Editing a minibinder against a phage single-stranded DNA binding protein

The target is a single-stranded DNA binding protein from an unclassified Caudoviricetes phage, or possibly one domain of it.

Target sequence: MAIVILKDVKVGRVFFGGKGAEFVESFTKQDGTTGTKKYSAFFDAPHGLNEGDTGNVSGLLSVKARLWEREGEPAVPMADIVLNSPRFEATGGSDDSDTPF

Starting binder sequence: GKKLVRVRMEARRRGIPRVFTIPLVVPSDETDPEEEYHQAKMRAYESEELERLYDRLVAQGYTIFDISLELIKNL

Computed backbone of the complex, before any changes:
């Protein structure tokens, strides 16, 4: 388990009445297309984030491998990626308005 | 399509980990396995039944540190 800081992520889905969030990190693949990584985060109280917010998030990265069993198909390895003890700092609106260019 | 899944919530209280499960029926119309799993998970997160379990565990002092899904069967 590792402490990570993810920069320029987007809040994807918000769930559990504002106590859960998905953070989406975008990157450019070697073939030039856009890939994403998605991280779940669980909070003990409403986080106040909204879908589409952008910013930086820190936390303890937890990755758990599992097999997604599929009826009549080979099982597929999956990973559940979670940020524990998440802390989010919004930067989206300020970054756009503060850009010197 | 629809899937019957078992949702597993891994929680900790006072340093003791426990697993709680709940069966849910979730919509499933993706064919790519990664997208299928992600869709099922997001649909489970939208479930009022799962949210109530989550809220109940938090009220009892649990911290949730993972939620995963196991397929029971396609419906």
């Amino acid at each position: 388990m590792a402490i990570v800081i993810l920069k320029d992520v987007k809040v994807g889905r918000v769930f559990f009445g504002g106590k859960g969030a998905e953070f989406v990190e975008s990157f450019t693949k070697q073939d030039g297309t856009t890939g994403t990584k998605k991280y779940s985060a669980f909070f003990d109280a409403p986080h106040g984030l909204n879908e589409g917010d952008t910013g930086n998030v820190s936390g303890l990265l937890s990755v758990k491998a599992r097999l997604w069993e599929r009826e009549g198909e080979p099982a597929v390895p999956m990973a559940d990626i979670v940020l524990n003890s998440p802390r989010f700092e919004a930067t989206g609106g300020s970054d756009d308005s503060d850009t010197p260019f | 399509g629809k899937k019957l899944v078992r949702v597993r919530m891994e929680a900790r209280r006072r340093g003791i980990p426990r697993v709680f499960t709940i069966p849910l029926v979730v919509p499933s119309d993706e064919t790519d396995p990664e997208e299928e799993y992600h869709q099922a998970k997001m649909r489970a997160y939208e479930s009022e039944e799962l949210e109530r379990l989550y809220d109940r565990l938090v009220a009892q002092g649990y911290t949730i540190f993972d939620i995963s899904l196991e397929l029971i069967k396609n419906l």

All structures and binding effects described here are predicted by computation, not measured in a laboratory.

Given L to I at position 50, in the binder's second helix, the first variant is expected to bind about as well as the reference, meaning the best design so far, here the starting binder. Leucine and isoleucine both rest against target F16. They share a size and a nonpolar character, so the aromatic ring seems to accept either. The edit is not kept.

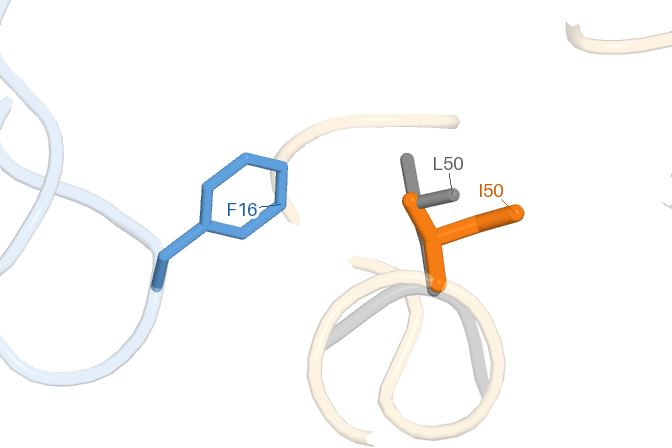
L to I at position 50 beside target F16, with the old side chain gray, the new one orange and the target blue. These views use one predicted model apiece and draw its polar contacts as dashes; the description keeps to bonds found in a majority of the models.

When H to Y at position 38 is introduced in the first helix, the predicted complex is tighter. Histidine hydrogen-bonds to target E22 and leans on target K38. Tyrosine both touches and hydrogen-bonds to each of them. Its hydroxyl can donate to a carboxylate and accept from a lysine, while its larger ring offers more surface, which probably suits this charged pair. This variant becomes the reference.

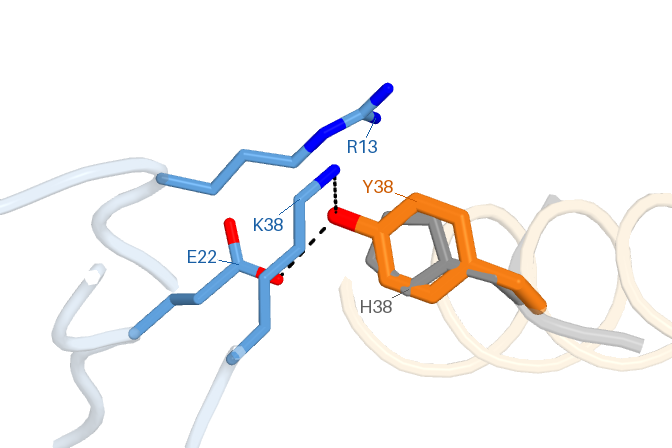
H to Y at position 38, with target R13, E22 and K38.

E to Y at position 34, also in the first helix, brings no change in predicted binding. Glutamate touches target M78, and tyrosine reaches target V76 as well. A ring is a reasonable partner for these nonpolar residues, but the added contact yields no clear benefit, and the reference stands.

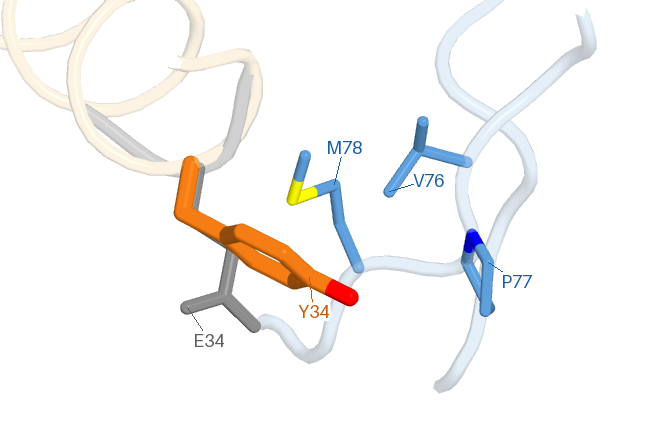
E to Y at position 34, with target V76, P77 and M78.

Relative to the reference, K to E at position 73 makes the modelled interaction neither stronger nor weaker. The lysine, in the binder's third strand, only grazes target E71, and the glutamate has no lasting partner. The charge reversal probably matters little because the position lies at the fringe of the interface. It is set aside.

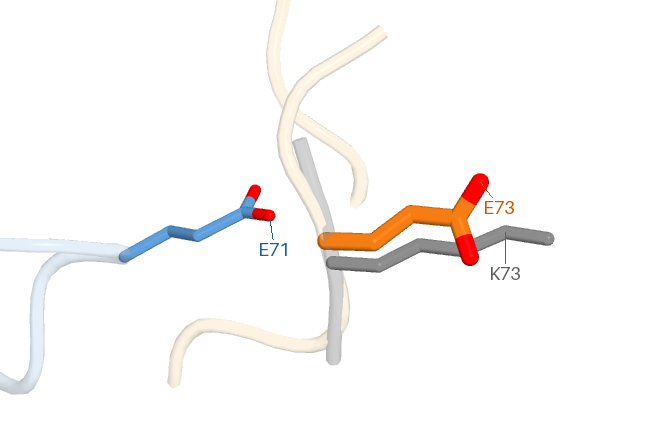
K to E at position 73, with target E71.

For L to Y at position 50, the predicted binding verdict is unfavorable. Leucine sits against target F16, whereas tyrosine hardly meets it, and a new salt bridge between binder D66 and target K64 does not make up the difference. Since isoleucine is tolerated, the site seems to suit a compact aliphatic group better than a long ring with a polar tip. Leucine stays.

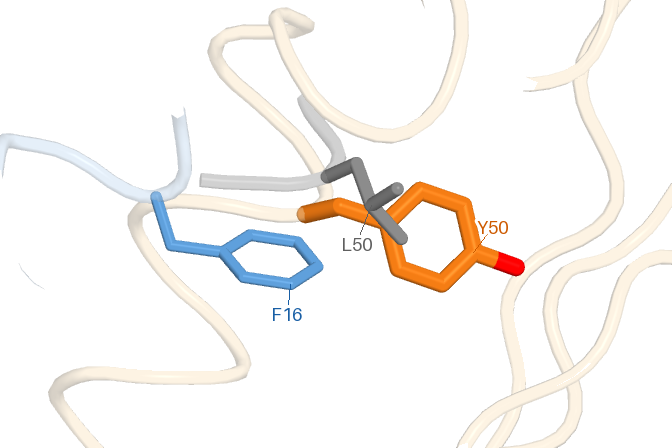
L to Y at position 50, with target F16.

The variant combining E to Y at position 34 with D to N at position 66 is predicted to bind more strongly than the reference. Y34 again covers target V76 and M78. In the third strand, D66 forms a salt bridge with target R66 but also lies near the like charge of target D80. Asparagine gives up both relationships and settles against target K64, while binder E51 gains a salt bridge with target K19. Because Y34 alone is neutral, the asparagine appears to make the difference, by itself or together with the tyrosine. Relief of repulsion may outweigh the lost ion pair. Both edits enter the reference.

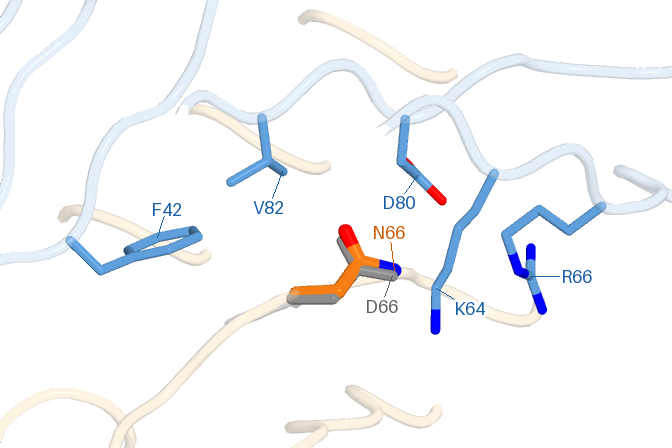
D to N at position 66, with target F42, K64, R66, D80 and V82.

Given R to A at position 43, in the first helix, the variant is expected to equal the reference in binding. Neither side chain holds a persistent contact with the target, and the gains and losses elsewhere seem to cancel. The arginine apparently contributes little, but it remains in place.

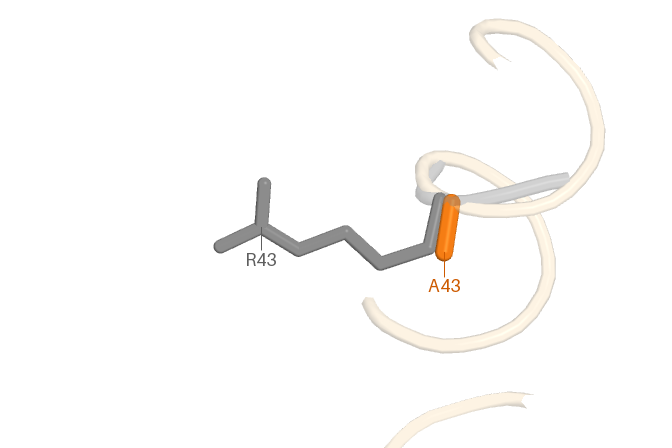
R to A at position 43, with no target residue near enough to be drawn.

When E to D at position 10 and N to W at position 66 are introduced together, the modelled complex is much weaker. E10, in the first strand, forms a salt bridge with target K64 that the shorter aspartate fails to make. Tryptophan spreads beyond K64 to target S62, V63, D80 and V82, while binder I64 loses target F42 and binder E51 loses its bridge to target K19. The bulky ring may displace its neighbors, so touching more residues need not mean fitting better. The two effects cannot be separated, and both edits are dropped.

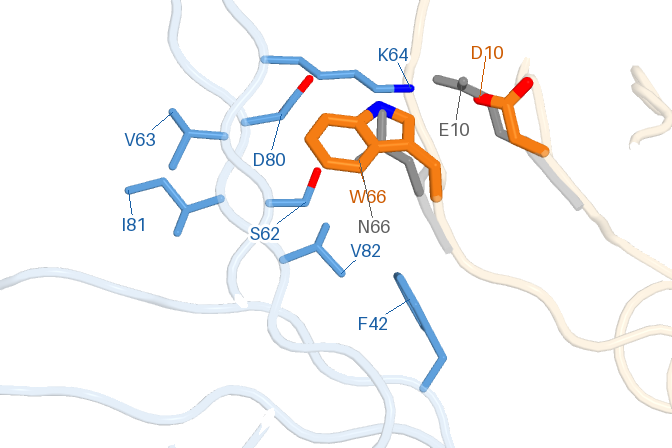
N to W at position 66 and E to D at position 10, with target residues including F42, K64, D80 and V82.

Y to F at position 38 with L to I at position 50 gives a worse predicted binder. Phenylalanine lacks the hydroxyl that bonds to target E22, and it only brushes that residue and target K38. Binder L71 also slips off target W68 and R70. I50 still meets target F16 and was harmless in an earlier background, so the missing hydroxyl is the likelier cause, although it is not tested alone. Neither edit is kept.

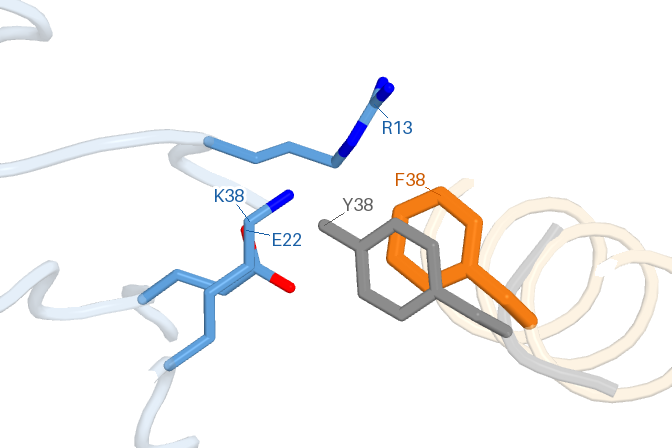
Y to F at position 38, with target R13, E22 and K38.

Relative to the reference, E to Q at position 36 leaves the computed strength of the interaction about the same. This first-helix glutamate lies against target W68, hydrogen-bonds to it and forms a salt bridge with target R70. Glutamine makes only slight contact with either. Binder K3 picks up W68, but the contacts do not really explain why the loss costs so little. Glutamate is retained.

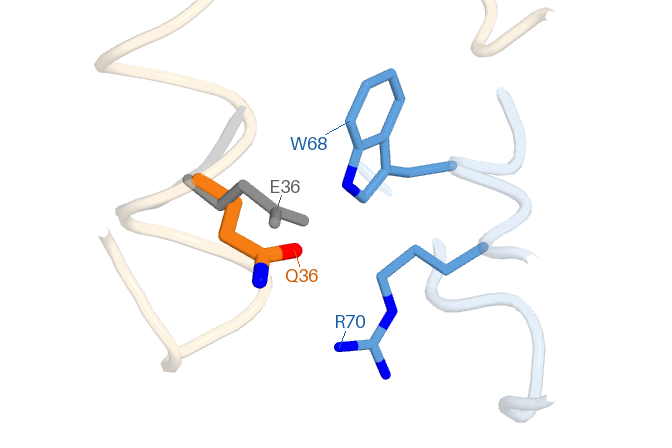
E to Q at position 36, with target W68 and R70.

For D to E at position 55, in the second helix, the predicted verdict is neutral. Both acids form a salt bridge with target K19. The longer glutamate also lies along the lysine, while binder E51 loses its own bridge to it. The flexible lysine seems to accommodate either length, and the reference is unchanged.

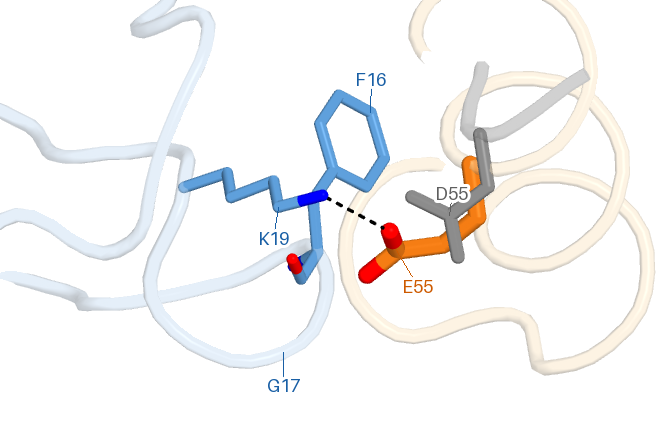
D to E at position 55, with target F16, G17 and K19.

The variant with Y to Q at position 45 and L to V at position 71 is predicted to bind more weakly than the reference. Y45, in the first helix, nestles against target F15, F16 and F42 and hydrogen-bonds to target S40. Glutamine keeps F15 and F16 and bonds to target R13, but loses F42 and S40. In the third strand, L71 rests on target W68 and R70, whereas the shorter valine just skims W68 and E69. Either loss of surface could be responsible, and both edits are discarded.

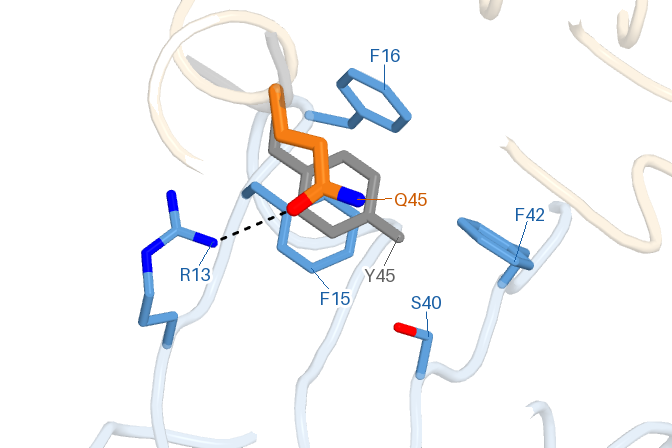
Y to Q at position 45, with target R13, F15, F16, S40 and F42.

Given Y to M at position 54 and V to Q at position 58, both in the second helix, the variant is expected to match the reference. Methionine preserves the tyrosine's contacts with target F16 and K19 but loses target F42 and a hydrogen bond to the backbone of target F43. Glutamine leaves the valine's partner, target D44, takes over that backbone bond and also bonds to K19. One edit may thus compensate for the other. Neither is carried forward.

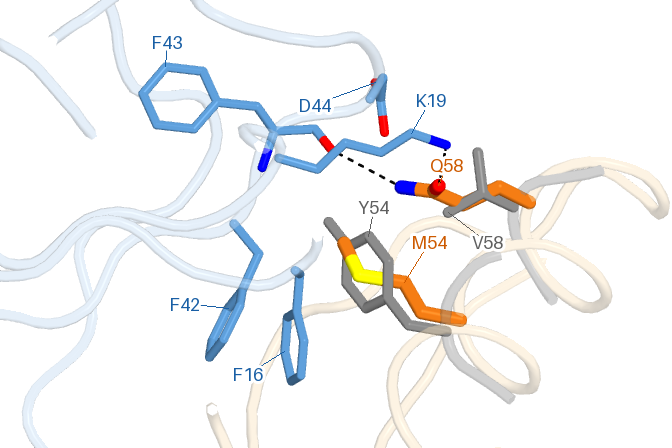
Y to M at position 54 and V to Q at position 58, with target F16, K19, F42, F43 and D44.

When Y to I at position 45 is introduced alone, the predicted complex is weaker. Like glutamine, isoleucine holds on to target F15 and F16 but loses target F42 and the hydrogen bond to target S40. A polar and a nonpolar replacement forfeit the same contacts, which suggests that the site needs tyrosine's combination of a broad ring and a distant hydroxyl. Y45 stays.

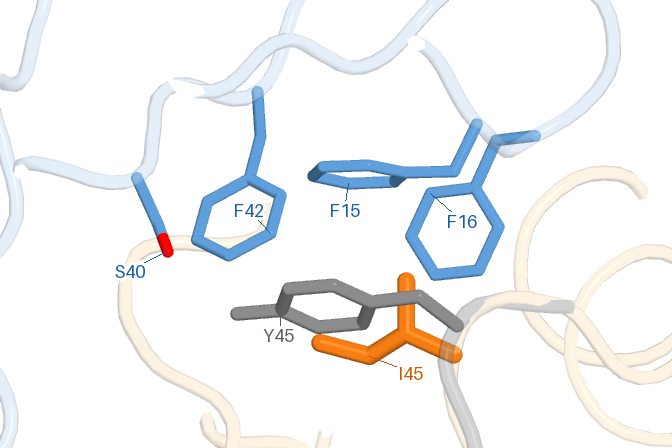
Y to I at position 45, with target F15, F16, S40 and F42.

R to F at position 8, E to R at position 35 and V to I at position 58 together give a better predicted binder. In the first strand, R8 places a positive charge near target R66. Phenylalanine removes that repulsion and lies against the arginine, a pairing in which a ring can attract a cation. Binder S68 also gains a hydrogen bond to R66. I58 keeps target D44 and extends to target K19, while position 35, in the first helix, has no stable partner before or after. No single edit can be credited, and all three enter the reference.

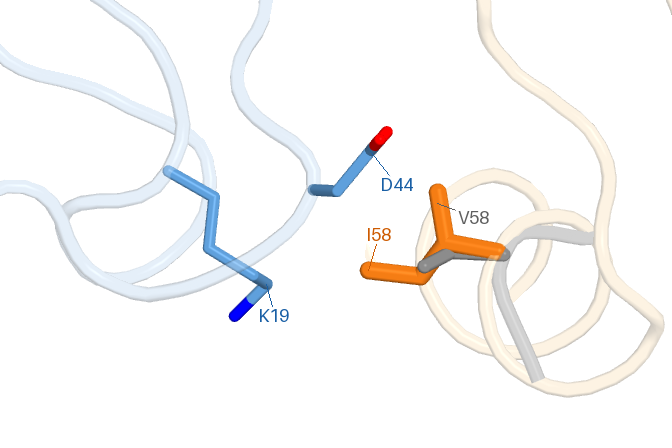
V to I at position 58, with target K19 and D44.

Relative to the reference, D to K at position 32 with Y to S at position 62 makes the predicted interaction far weaker, and the variant cannot be placed on the target with any certainty. Both positions lie in binder loops. D32 has no regular target contact and Y62 only brushes target D44, so the contacts do not explain the result. The edits may disturb the binder's own fold. Both are rejected.

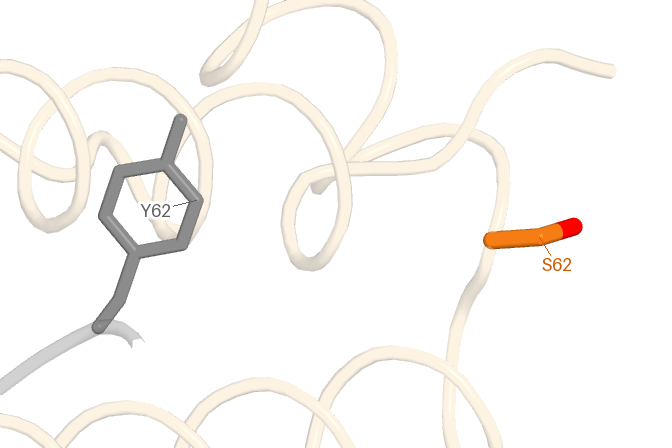
Y to S at position 62, with the variant laid onto the earlier design's pose and no target residue near enough to be drawn.

The best design overall carries F8, Y34, R35, Y38, I58 and N66. It is predicted to bind far better than the starting binder, and its interface is modelled with confidence.

Final binder sequence: GKKLVRVFMEARRRGIPRVFTIPLVVPSDETDPYREYYQAKMRAYESEELERLYDRLIAQGYTIFNISLELIKNL

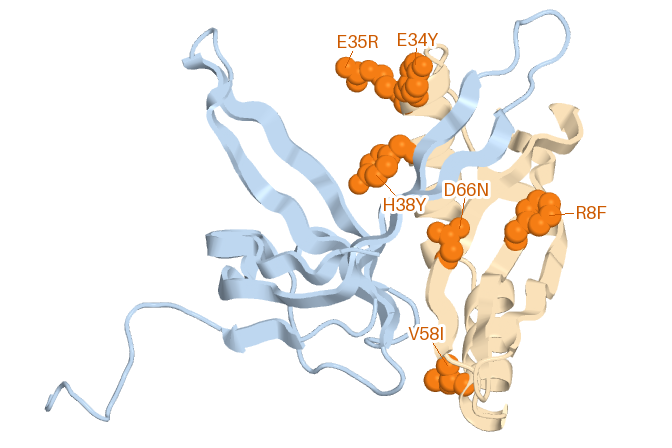
The whole final complex, with the target pale blue, the binder pale orange and the side chains that differ from the start as orange spheres.

The predictions favor a binder that covers the target's exposed aromatic residues and meets the polar groups beside them. Target F15, F16 and F42 are served by tyrosine at binder position 45 and a compact aliphatic residue at 50, supported by Y54, I64 and I67. Target E22 and K38 favor tyrosine at 38, apparently for its hydroxyl. Binder Y34, Y37 and L71 cover the surface formed by target W68, V76 and M78, and salt bridges join binder E10, K41, E46 and D55 to target K64, D80, R13 and K19, respectively.

Near target R66 and D80, where opposite charges lie close together, the favored designs use uncharged side chains: a small amide at binder position 66 and an aromatic ring at 8. Positions 36, 43, 55 and 73 tolerate the replacements tried. The predictions argue against tyrosine at 50 and isoleucine at 45. On the evidence of paired edits, they also caution against removing the hydroxyl at 38, shortening the side chains at 10 and 71, adding bulk at 66, and altering loop positions 32 and 62, however peripheral these look.